A glutamate, set beside a patch of aromatic and leucine side chains, marks this site on the BRCT domain of DNA ligase from Wolbachia pipientis. The binder is an antibody Fv. Every structure and binding outcome here comes from computational prediction, and none is measured.

Target sequence: SSDSFLNNKIIVFTGKLRAMSRGEAKVRAKVLGAKISSSLSTKTDYLIAGEDPGSKYKKAMELGVEILDEEQWNRLC

Starting design: VH: QVQLVQSGAEVKKPGASVKVSCKGSGYTFRNYTLHWVRQAPGQRLEWIGEIKSYILETKYNQKFKGRVTLTVDISASTAYMELSSLRSEDTAVYYCARPPRISRRADLDIWGQGTLVTVSS VL: DVVMTQSPLSLPVTPGEPASISCRSSQSLVNSYGYTGLNWYLQKPGQSPQLLIYGVSNRASGVPDRFSGSGSGTDFTLKISRVEAEDVGVYYCMQYSYDPFTFGQGTKVEIK

The predicted pose of the binder on its target:
């Protein structure tokens, strides 16, 4: 919905989520109005980091992008 | 312009509580983490904790375990720090501060003006 | 808690000359993802702290290029290439690689 907190937020997912596939998480985010990107930039609002997030975790720290784990992601939704 | 404006100085007796407010303006309050830091006279800065307004998650320095509560009123763009069971050692200037954008880093570039809390008997 | 130790604690300087402030941590500040959370702040007399350097070596917006940060692991340095009168105040390093975030004791820079 357009009144969701996630409306127009730019989100990148990385790593493996425990409770759902990344595909399911991306669909949920899009329903709430978020824009999904495959790459990080200074315009990224949140990196959702599952297990083994790889190099995107460090890049998010360097760019100042907020990193949320799966539990924190669920609280945004 | 981005600003954090804090409530005025407080004088308290030992055992009392104090609640300091921090009003943000010039930015979307809900999108940011807000940190609280204090400085006793002549002492180093001391991190109290943080609150992430977007998920209402708090993290506290364990030194203040059980005595500090951080809250926000999103509609008023205001954060609050409440410290209970005050002691003379809690006499300090209390600051709120935030990072320059949505960020988990503690790059605290916007600071409130500080609130002096004096605890004396 | 990670203990941050600054030296010197008092640094009288002559304007125009360089100054150097050391900050050492009780353990490495490189976290498990390779990031080093070390910032420098200046608190001018009667003012709130202001951010100078973030992430060891990155100058915050509006900070003059005479300020530079360096270091790794446990040993960090803030340098002022030519001290100006407006640079007086107390300088703090802060680590945020580990909870709780902790500050050094401060280094008071003043004109002699």

Numbering runs sequentially along each chain. Binder residues are marked heavy or light, and all others belong to the target. Each variant is compared with the parent sequence, the best design so far.

## Variant 1

Problem: Heavy Tyr54 lies against Phe5, Tyr46, Glu66 and Leu76 and hydrogen-bonds to Glu66, while light Tyr33 touches Tyr57. What happens to binding with heavy Y54Q and light Y33L?

Solution: It likely goes down sharply. No reliable bound structure emerges, perhaps because two aromatic contacts disappear together.

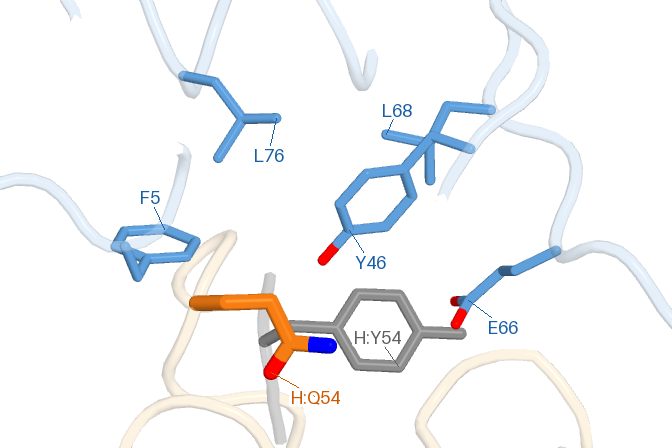
Heavy Y54Q, with the old side chain gray and the new one orange, near target Phe5, Tyr46 and Glu66 in blue. Here and below, any dashes link polar atoms that lie close in one sampled model; the text follows the consensus of the predictions, so the two can differ.

## Variant 2

Problem: Heavy Ile102, in CDR-H3, only grazes Asp45, Tyr46 and Gly64 through Glu66. What is the expected outcome of heavy I102V?

Solution: Probably improved binding, and the mutation joins the parent sequence. Valine settles against Tyr46 and Glu66, suggesting that a branched side chain one carbon smaller fits more snugly.

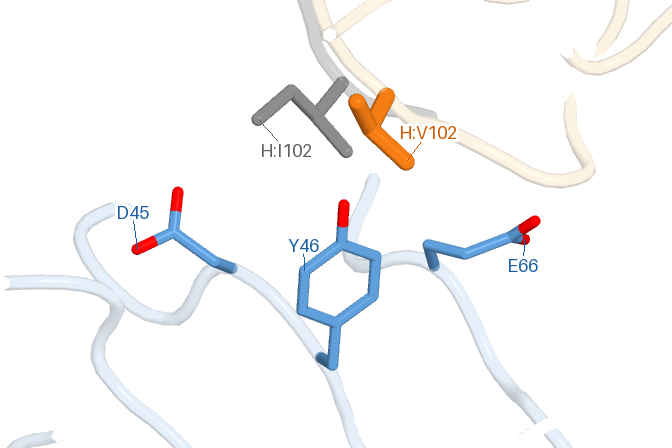
Heavy I102V beside target Asp45, Tyr46 and Glu66.

## Variant 3

Problem: Heavy Lys52 forms a salt bridge with Glu66, which heavy Tyr54 also bonds. Light Tyr33 covers Pro53 and Tyr57, and light Tyr35 covers Met61 and Glu62. Is heavy K52G/Y54D with light Y33F/Y35W likely to gain or lose affinity?

Solution: It is likely to lose much of it, and its placement becomes uncertain. Removing a positive charge and adding a negative one beside Glu66 plausibly turns attraction into repulsion.

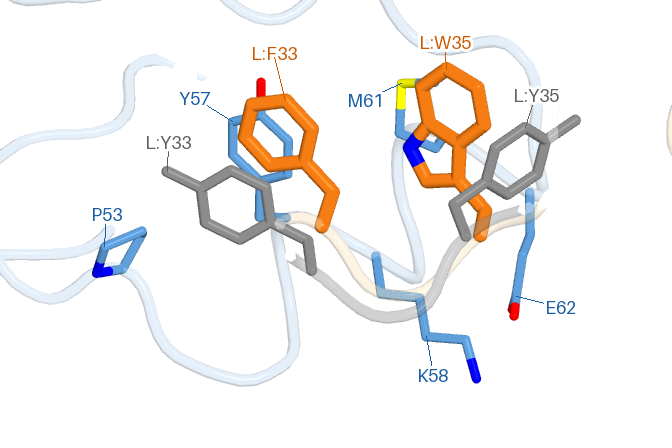
Light Y33F and Y35W overlaid on the parent's pose near target Pro53, Tyr57 and Met61.

## Variant 4

Problem: Heavy Tyr32 has no lasting target contact, while heavy Tyr54 bonds to Glu66. Is heavy Y32R/Y54F bad news for binding?

Solution: Yes, the prediction is very bad news, with no dependable complex. Phenylalanine lacks the hydroxyl for that bond, though the arginine may share the blame.

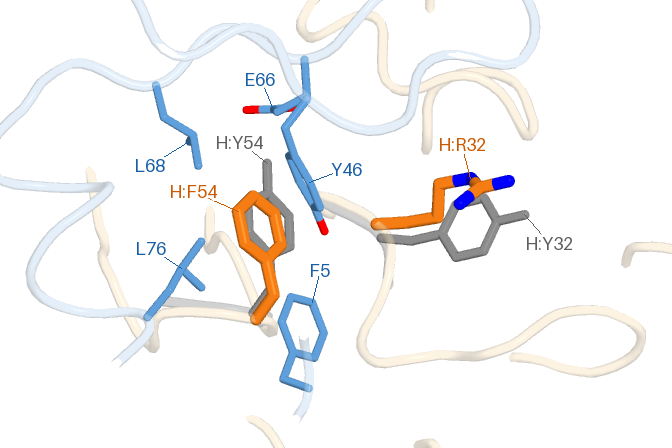
Heavy Y54F and Y32R with target Phe5, Tyr46 and Glu66.

## Variant 5

Problem: Heavy Arg30 rests on Phe5, and heavy Asn31 brushes Phe5 and Lys9. Heavy Ile55 meets Gln72, Arg75 and Leu76, while heavy Arg105 touches Met61 and bonds to the Glu62 backbone. What happens to binding with heavy R30A/N31H/I55L/R105T?

Solution: It likely goes down. Histidine contacts Phe5 and hydrogen-bonds to Lys9, but leucine loses Arg75, and alanine and threonine scarcely reach the target. These losses apparently outweigh the gain.

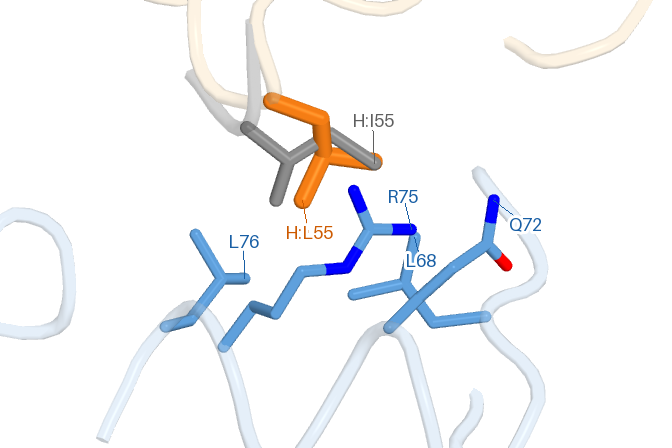
Heavy I55L beside target Gln72, Arg75 and Leu76.

## Variant 6

Problem: Heavy Arg30 contacts Phe5, and light Tyr35 lies on the helix bearing Met61 and Glu62. What is the expected outcome of heavy R30I with light Y35R?

Solution: Probably greatly diminished binding. No clear arrangement is found, so contacts cannot explain it, but the mutations may spoil packing at two separate patches.

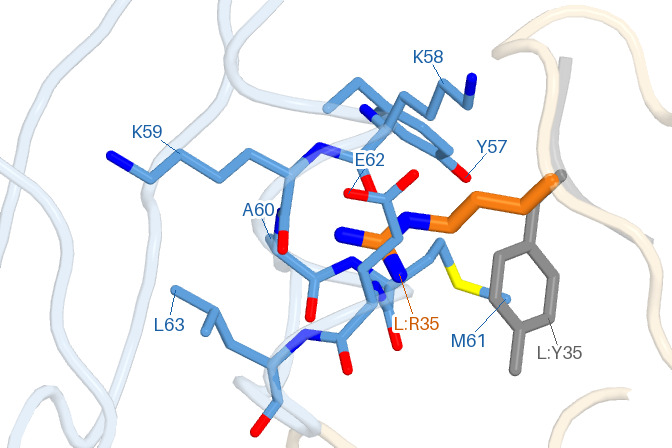
Light Y35R overlaid on the parent's pose near target Lys58, Met61 and Glu62.

## Variant 7

Problem: Heavy Arg30 leans on Phe5, and heavy Ser103 on Gly64. Is heavy R30A/S103A likely to gain or lose affinity?

Solution: A large loss is likely, and the binder finds no convincing position. Alanine may be too short to cover Phe5, although this pair cannot separate the two effects.

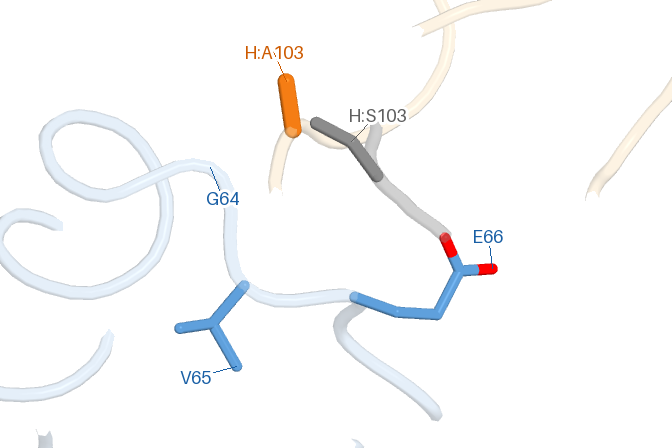
Heavy S103A beside target Gly64, Val65 and Glu66.

## Variant 8

Problem: Heavy Tyr54 and Ile55 cover the surface around Leu76, while light Tyr33 and Tyr35 cover Pro53, Tyr57, Met61 and Glu62. Is heavy Y54L/I55L with light Y33N/Y35R bad news?

Solution: Yes, predicted binding is far weaker, with no trustworthy structure. Losing three tyrosines probably removes too much packing surface.

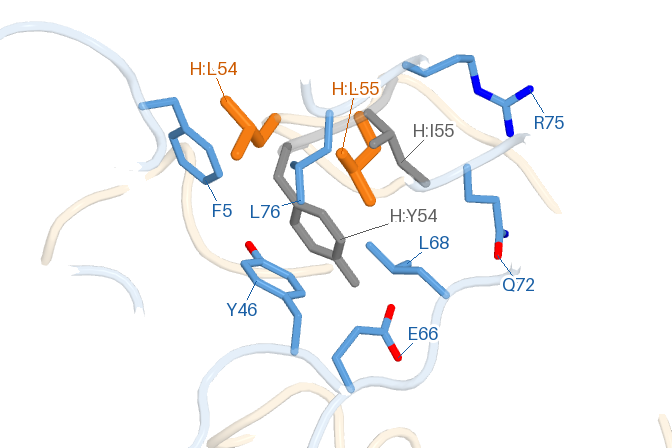
Heavy Y54L and I55L overlaid on the parent's pose near target Phe5, Tyr46 and Leu76.

## Variant 9

Problem: Heavy Tyr54 and Ile55 share Leu76, heavy Arg105 reaches Met61 and Glu62, and light Tyr33 meets Pro53 and Tyr57. What happens to binding with heavy Y54H/I55P/R105K and light Y33I?

Solution: It likely falls steeply. The complex is too uncertain to read, but proline may distort CDR-H2 just as two large rings are replaced.

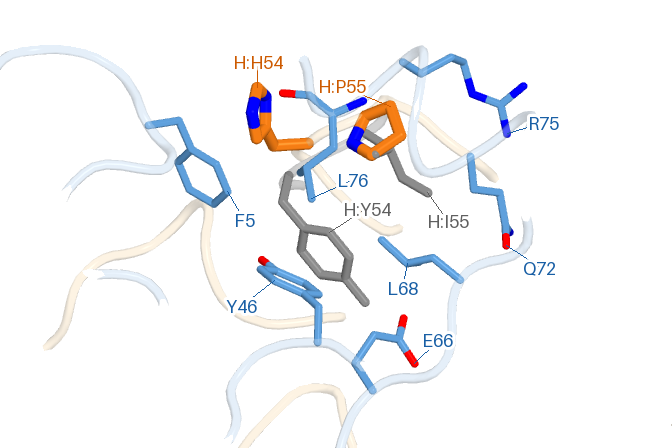
Heavy Y54H and I55P overlaid on the parent's pose near target Tyr46, Glu66 and Leu76.

## Variant 10

Problem: Heavy Tyr54 spans Phe5, Tyr46, Glu66 and Leu76. Heavy Arg104 touches Met61 and Ile67, and its backbone bonds to Glu66. What is the expected outcome of heavy Y54I/R104G?

Solution: Probably diminished binding. Isoleucine keeps Phe5 and Leu76, while glycine only skims Met61. Hydrophobic bulk seems to do part of the tyrosine's job, but the Tyr46 contact and both bonds to Glu66 are gone.

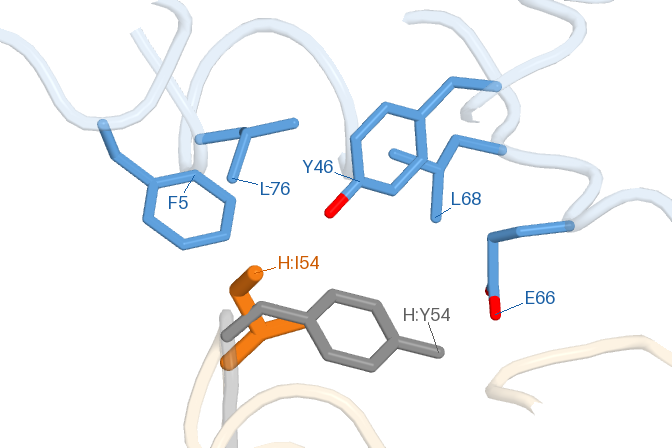
Heavy Y54I among target Phe5, Tyr46, Glu66 and Leu76.

## Variant 11

Problem: Heavy Lys52, Val102 and Arg104 all engage Glu66, and heavy Arg101 bonds to the backbone of Thr42, Thr44 and Gly64. Is heavy K52H/R101T/V102Y/R104Y likely to gain or lose affinity?

Solution: It is likely to lose heavily, with no settled binding geometry. Three positive charges vanish, and tyrosine may crowd the space where valine fits.

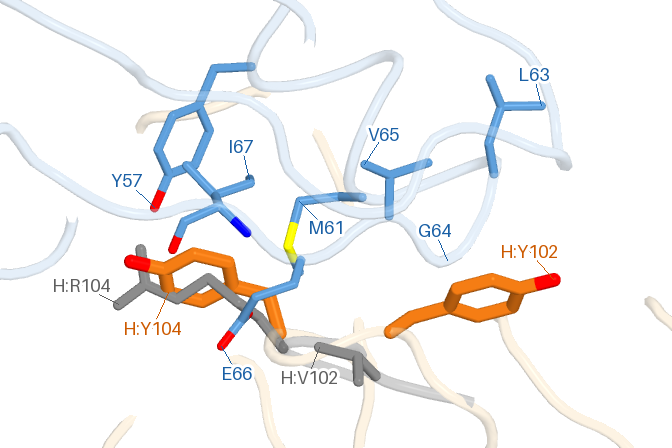
Heavy R104Y and V102Y overlaid on the parent's pose near target Met61, Glu66 and Ile67.

## Variant 12

Problem: Heavy Asn31 hardly reaches Phe5 and Lys9, and heavy Pro100 has no regular target partner. Is heavy N31D/P100Q bad news?

Solution: No, it is good news for predicted binding, and both mutations enter the parent sequence. Aspartate forms a salt bridge with Lys9, and heavy Arg101 gains packing against Gly64 and Val65. The charge pair is a plausible cause, though glutamine, still without steady contact, may help by relaxing CDR-H3.

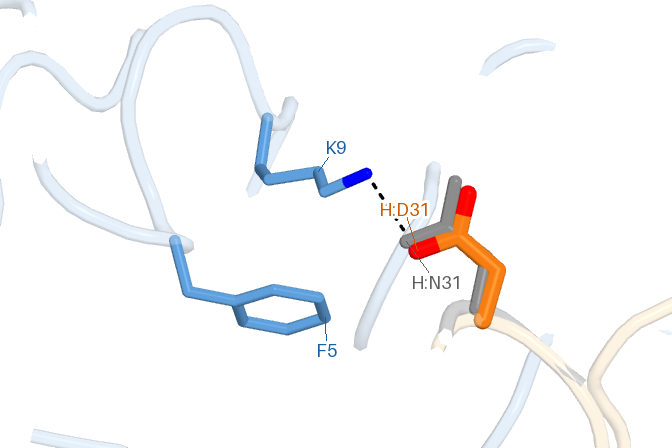
Heavy N31D beside target Phe5 and Lys9.

## Variant 13

Problem: Heavy Arg30 touches Phe5; heavy Arg104 engages Met61, Glu66, Ile67 and Gln72; heavy Arg105 meets Met61, Glu62 and Gly64; and light Gly34 grazes Lys58. What happens to binding with heavy R30L/R104K/R105Q and light G34A?

Solution: It likely drops a long way. Leucine retains Phe5, glutamine bonds to the Met61 backbone and alanine meets Lys58, but lysine keeps only Glu66. Heavy Tyr54 also loses Leu76 and heavy Ile55 loses Arg75, suggesting a wider loosening.

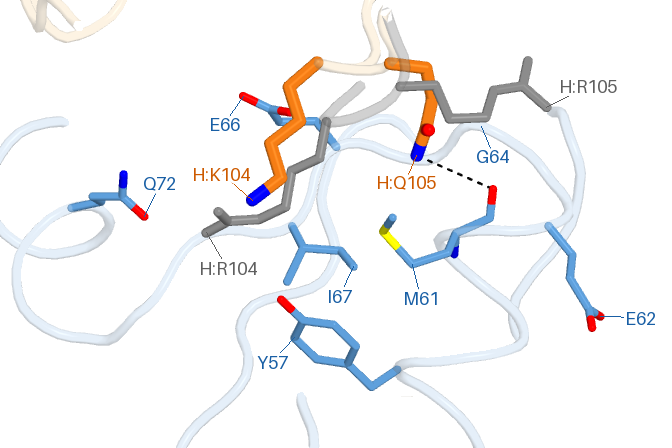
Heavy R104K and R105Q near target Met61, Glu66 and Gln72.

## Variant 14

Problem: Heavy Arg30 and Tyr54 both touch Phe5, and the tyrosine bonds to Glu66. What is the expected outcome of heavy R30A/Y54F?

Solution: Probably much weaker binding. Phenylalanine sits against Phe5, Tyr46, Glu66 and Leu68 without the hydrogen bond, and alanine nearly loses Phe5. Either loss could matter.

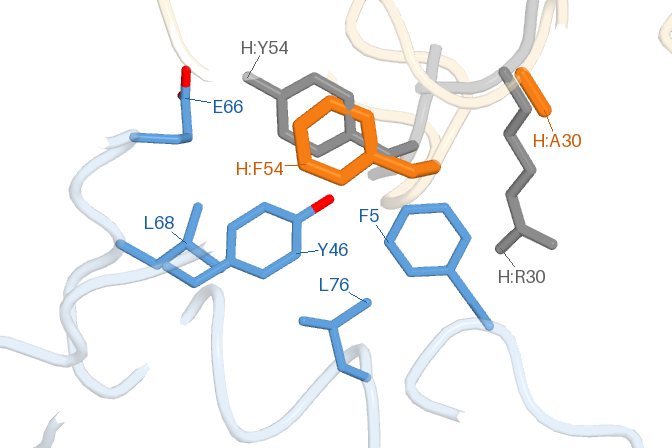
Heavy Y54F and R30A near target Phe5, Tyr46 and Glu66.

## Variant 15

Problem: Neither heavy Tyr32 nor heavy Pro99 consistently touches the target. Is heavy Y32R/P99G likely to gain or lose affinity?

Solution: It is likely to lose a great deal. Neither new residue makes steady contact, yet heavy Arg101 trades Gly64 and Val65 for a salt bridge with Asp45. The contacts do not explain so large a drop; glycine may make CDR-H3 too flexible.

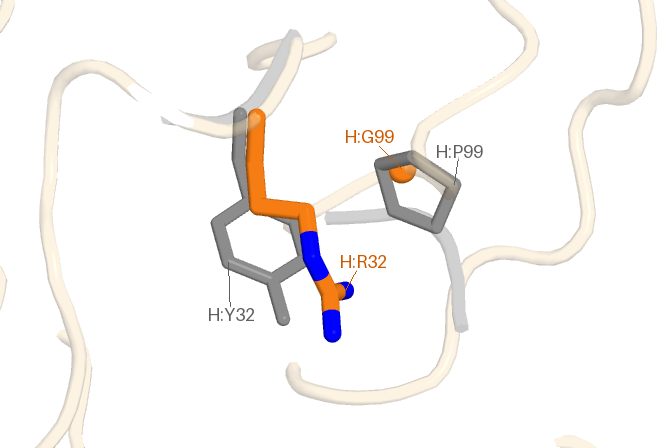
Heavy Y32R and P99G, with no target residue near enough to draw.

## Variant 16

Problem: Heavy Arg30 lies against Phe5. Is heavy R30A alone bad news?

Solution: Yes, modelled binding suffers badly. Alanine merely brushes Phe5, heavy Tyr54 loses Leu76, and heavy Arg101 loses Gly64. The long arginine probably steadies the wider interface. In variant 5, the histidine on Phe5 may soften this loss.

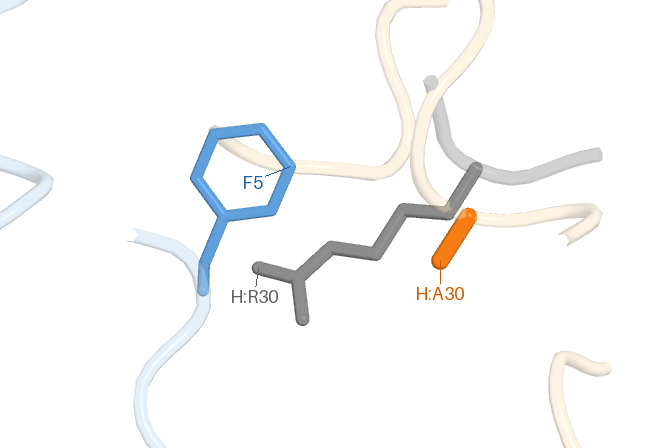
Heavy R30A beside target Phe5.

## Variant 17

Problem: Heavy Arg101 bonds to the backbone of Thr42, Thr44, Leu63 and Gly64. Heavy Ser103 and Arg105 also touch Gly64, and light Tyr33 meets Tyr57. What happens to binding with heavy R101G/S103K/R105S and light Y33D?

Solution: It likely goes down sharply. The binder shifts, with lysine reaching Thr42, Gly64 and Val65, and aspartate touching Tyr57 and Met61. Glycine and serine hold nothing, and heavy Val102 and Arg104 lose their backbone bonds to Glu66. The lysine apparently cannot make up the difference.

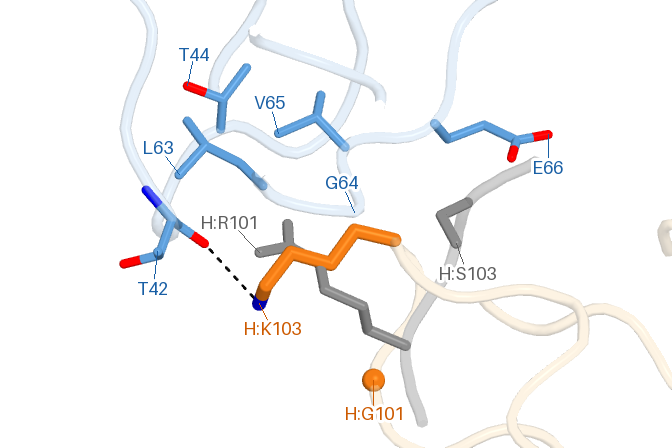
Heavy S103K and R101G near target Thr42, Gly64 and Val65.

## Variant 18

Problem: Heavy Arg105 contacts Met61, Glu62 and Gly64, whereas heavy Tyr32, heavy Leu108 and light Ser32 lack stable target contacts. What is the expected outcome of heavy Y32R/R105N/L108G with light S32I?

Solution: Probably improved binding, and all four mutations are kept. The binder shifts, and heavy Arg32 forms a salt bridge with Glu66, while the other three new residues make no lasting contact. Heavy Thr33 gains two hydrogen bonds to Glu66, and the heavy Asp31 backbone bonds to Tyr46, apparently outweighing lost CDR-H3 contacts. Since heavy Y32R also appears in the unfavorable variants 4 and 15, its value probably depends on the accompanying mutations.

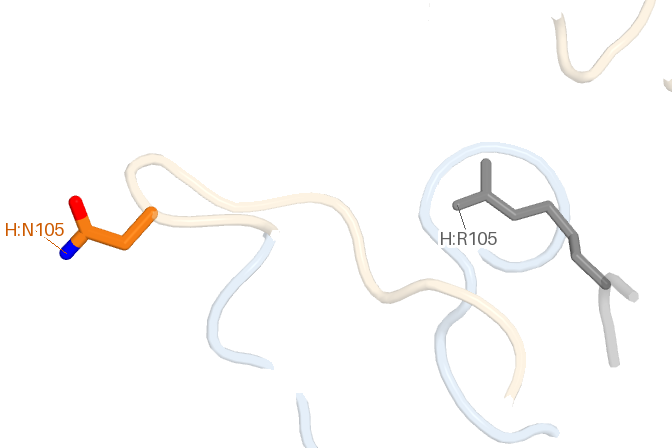
Heavy R105N, with the earlier binder overlaid on the new pose and no target residue near enough to draw.

## The resulting design

The best design carries heavy N31D, Y32R, P100Q, I102V, R105N and L108G with light S32I. Its interface is modelled confidently, and its predicted binding is far better than that of the starting design.

Final sequence: VH: QVQLVQSGAEVKKPGASVKVSCKGSGYTFRDRTLHWVRQAPGQRLEWIGEIKSYILETKYNQKFKGRVTLTVDISASTAYMELSSLRSEDTAVYYCARPQRVSRNADGDIWGQGTLVTVSS VL: DVVMTQSPLSLPVTPGEPASISCRSSQSLVNIYGYTGLNWYLQKPGQSPQLLIYGVSNRASGVPDRFSGSGSGTDFTLKISRVEAEDVGVYYCMQYSYDPFTFGQGTKVEIK

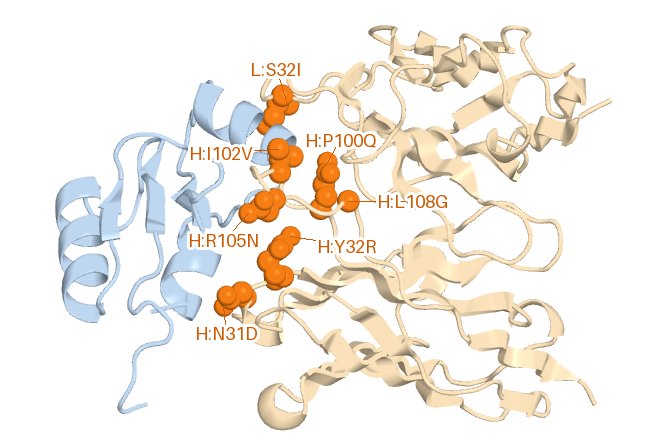
The whole final complex, with the target pale blue, the binder pale orange and the mutated side chains as orange spheres.

The predictions favor surrounding Glu66 with positive charges and hydrogen-bond donors, here heavy Arg32, Thr33, Lys52 and Tyr54. That tyrosine also covers Phe5, Tyr46, Leu68 and Leu76, and every variant replacing it fares worse, although none changes it alone. Nearby, the models favor the long heavy Arg30 on Phe5 and an acid at heavy 31 facing Lys9. The hydrophobic heavy Ile55 and acidic heavy Glu57 hold the helix bearing Gln72 and Arg75.

In CDR-H3, the favored design has a compact valine at heavy 102 and an arginine at heavy 101 that reaches the target backbone. Light Tyr33, Tyr35 and Tyr96 supply aromatic cover around Tyr57 and Met61. The predictions argue against trimming heavy Arg30 to alanine, stripping out interface tyrosines or placing an acid beside Glu66.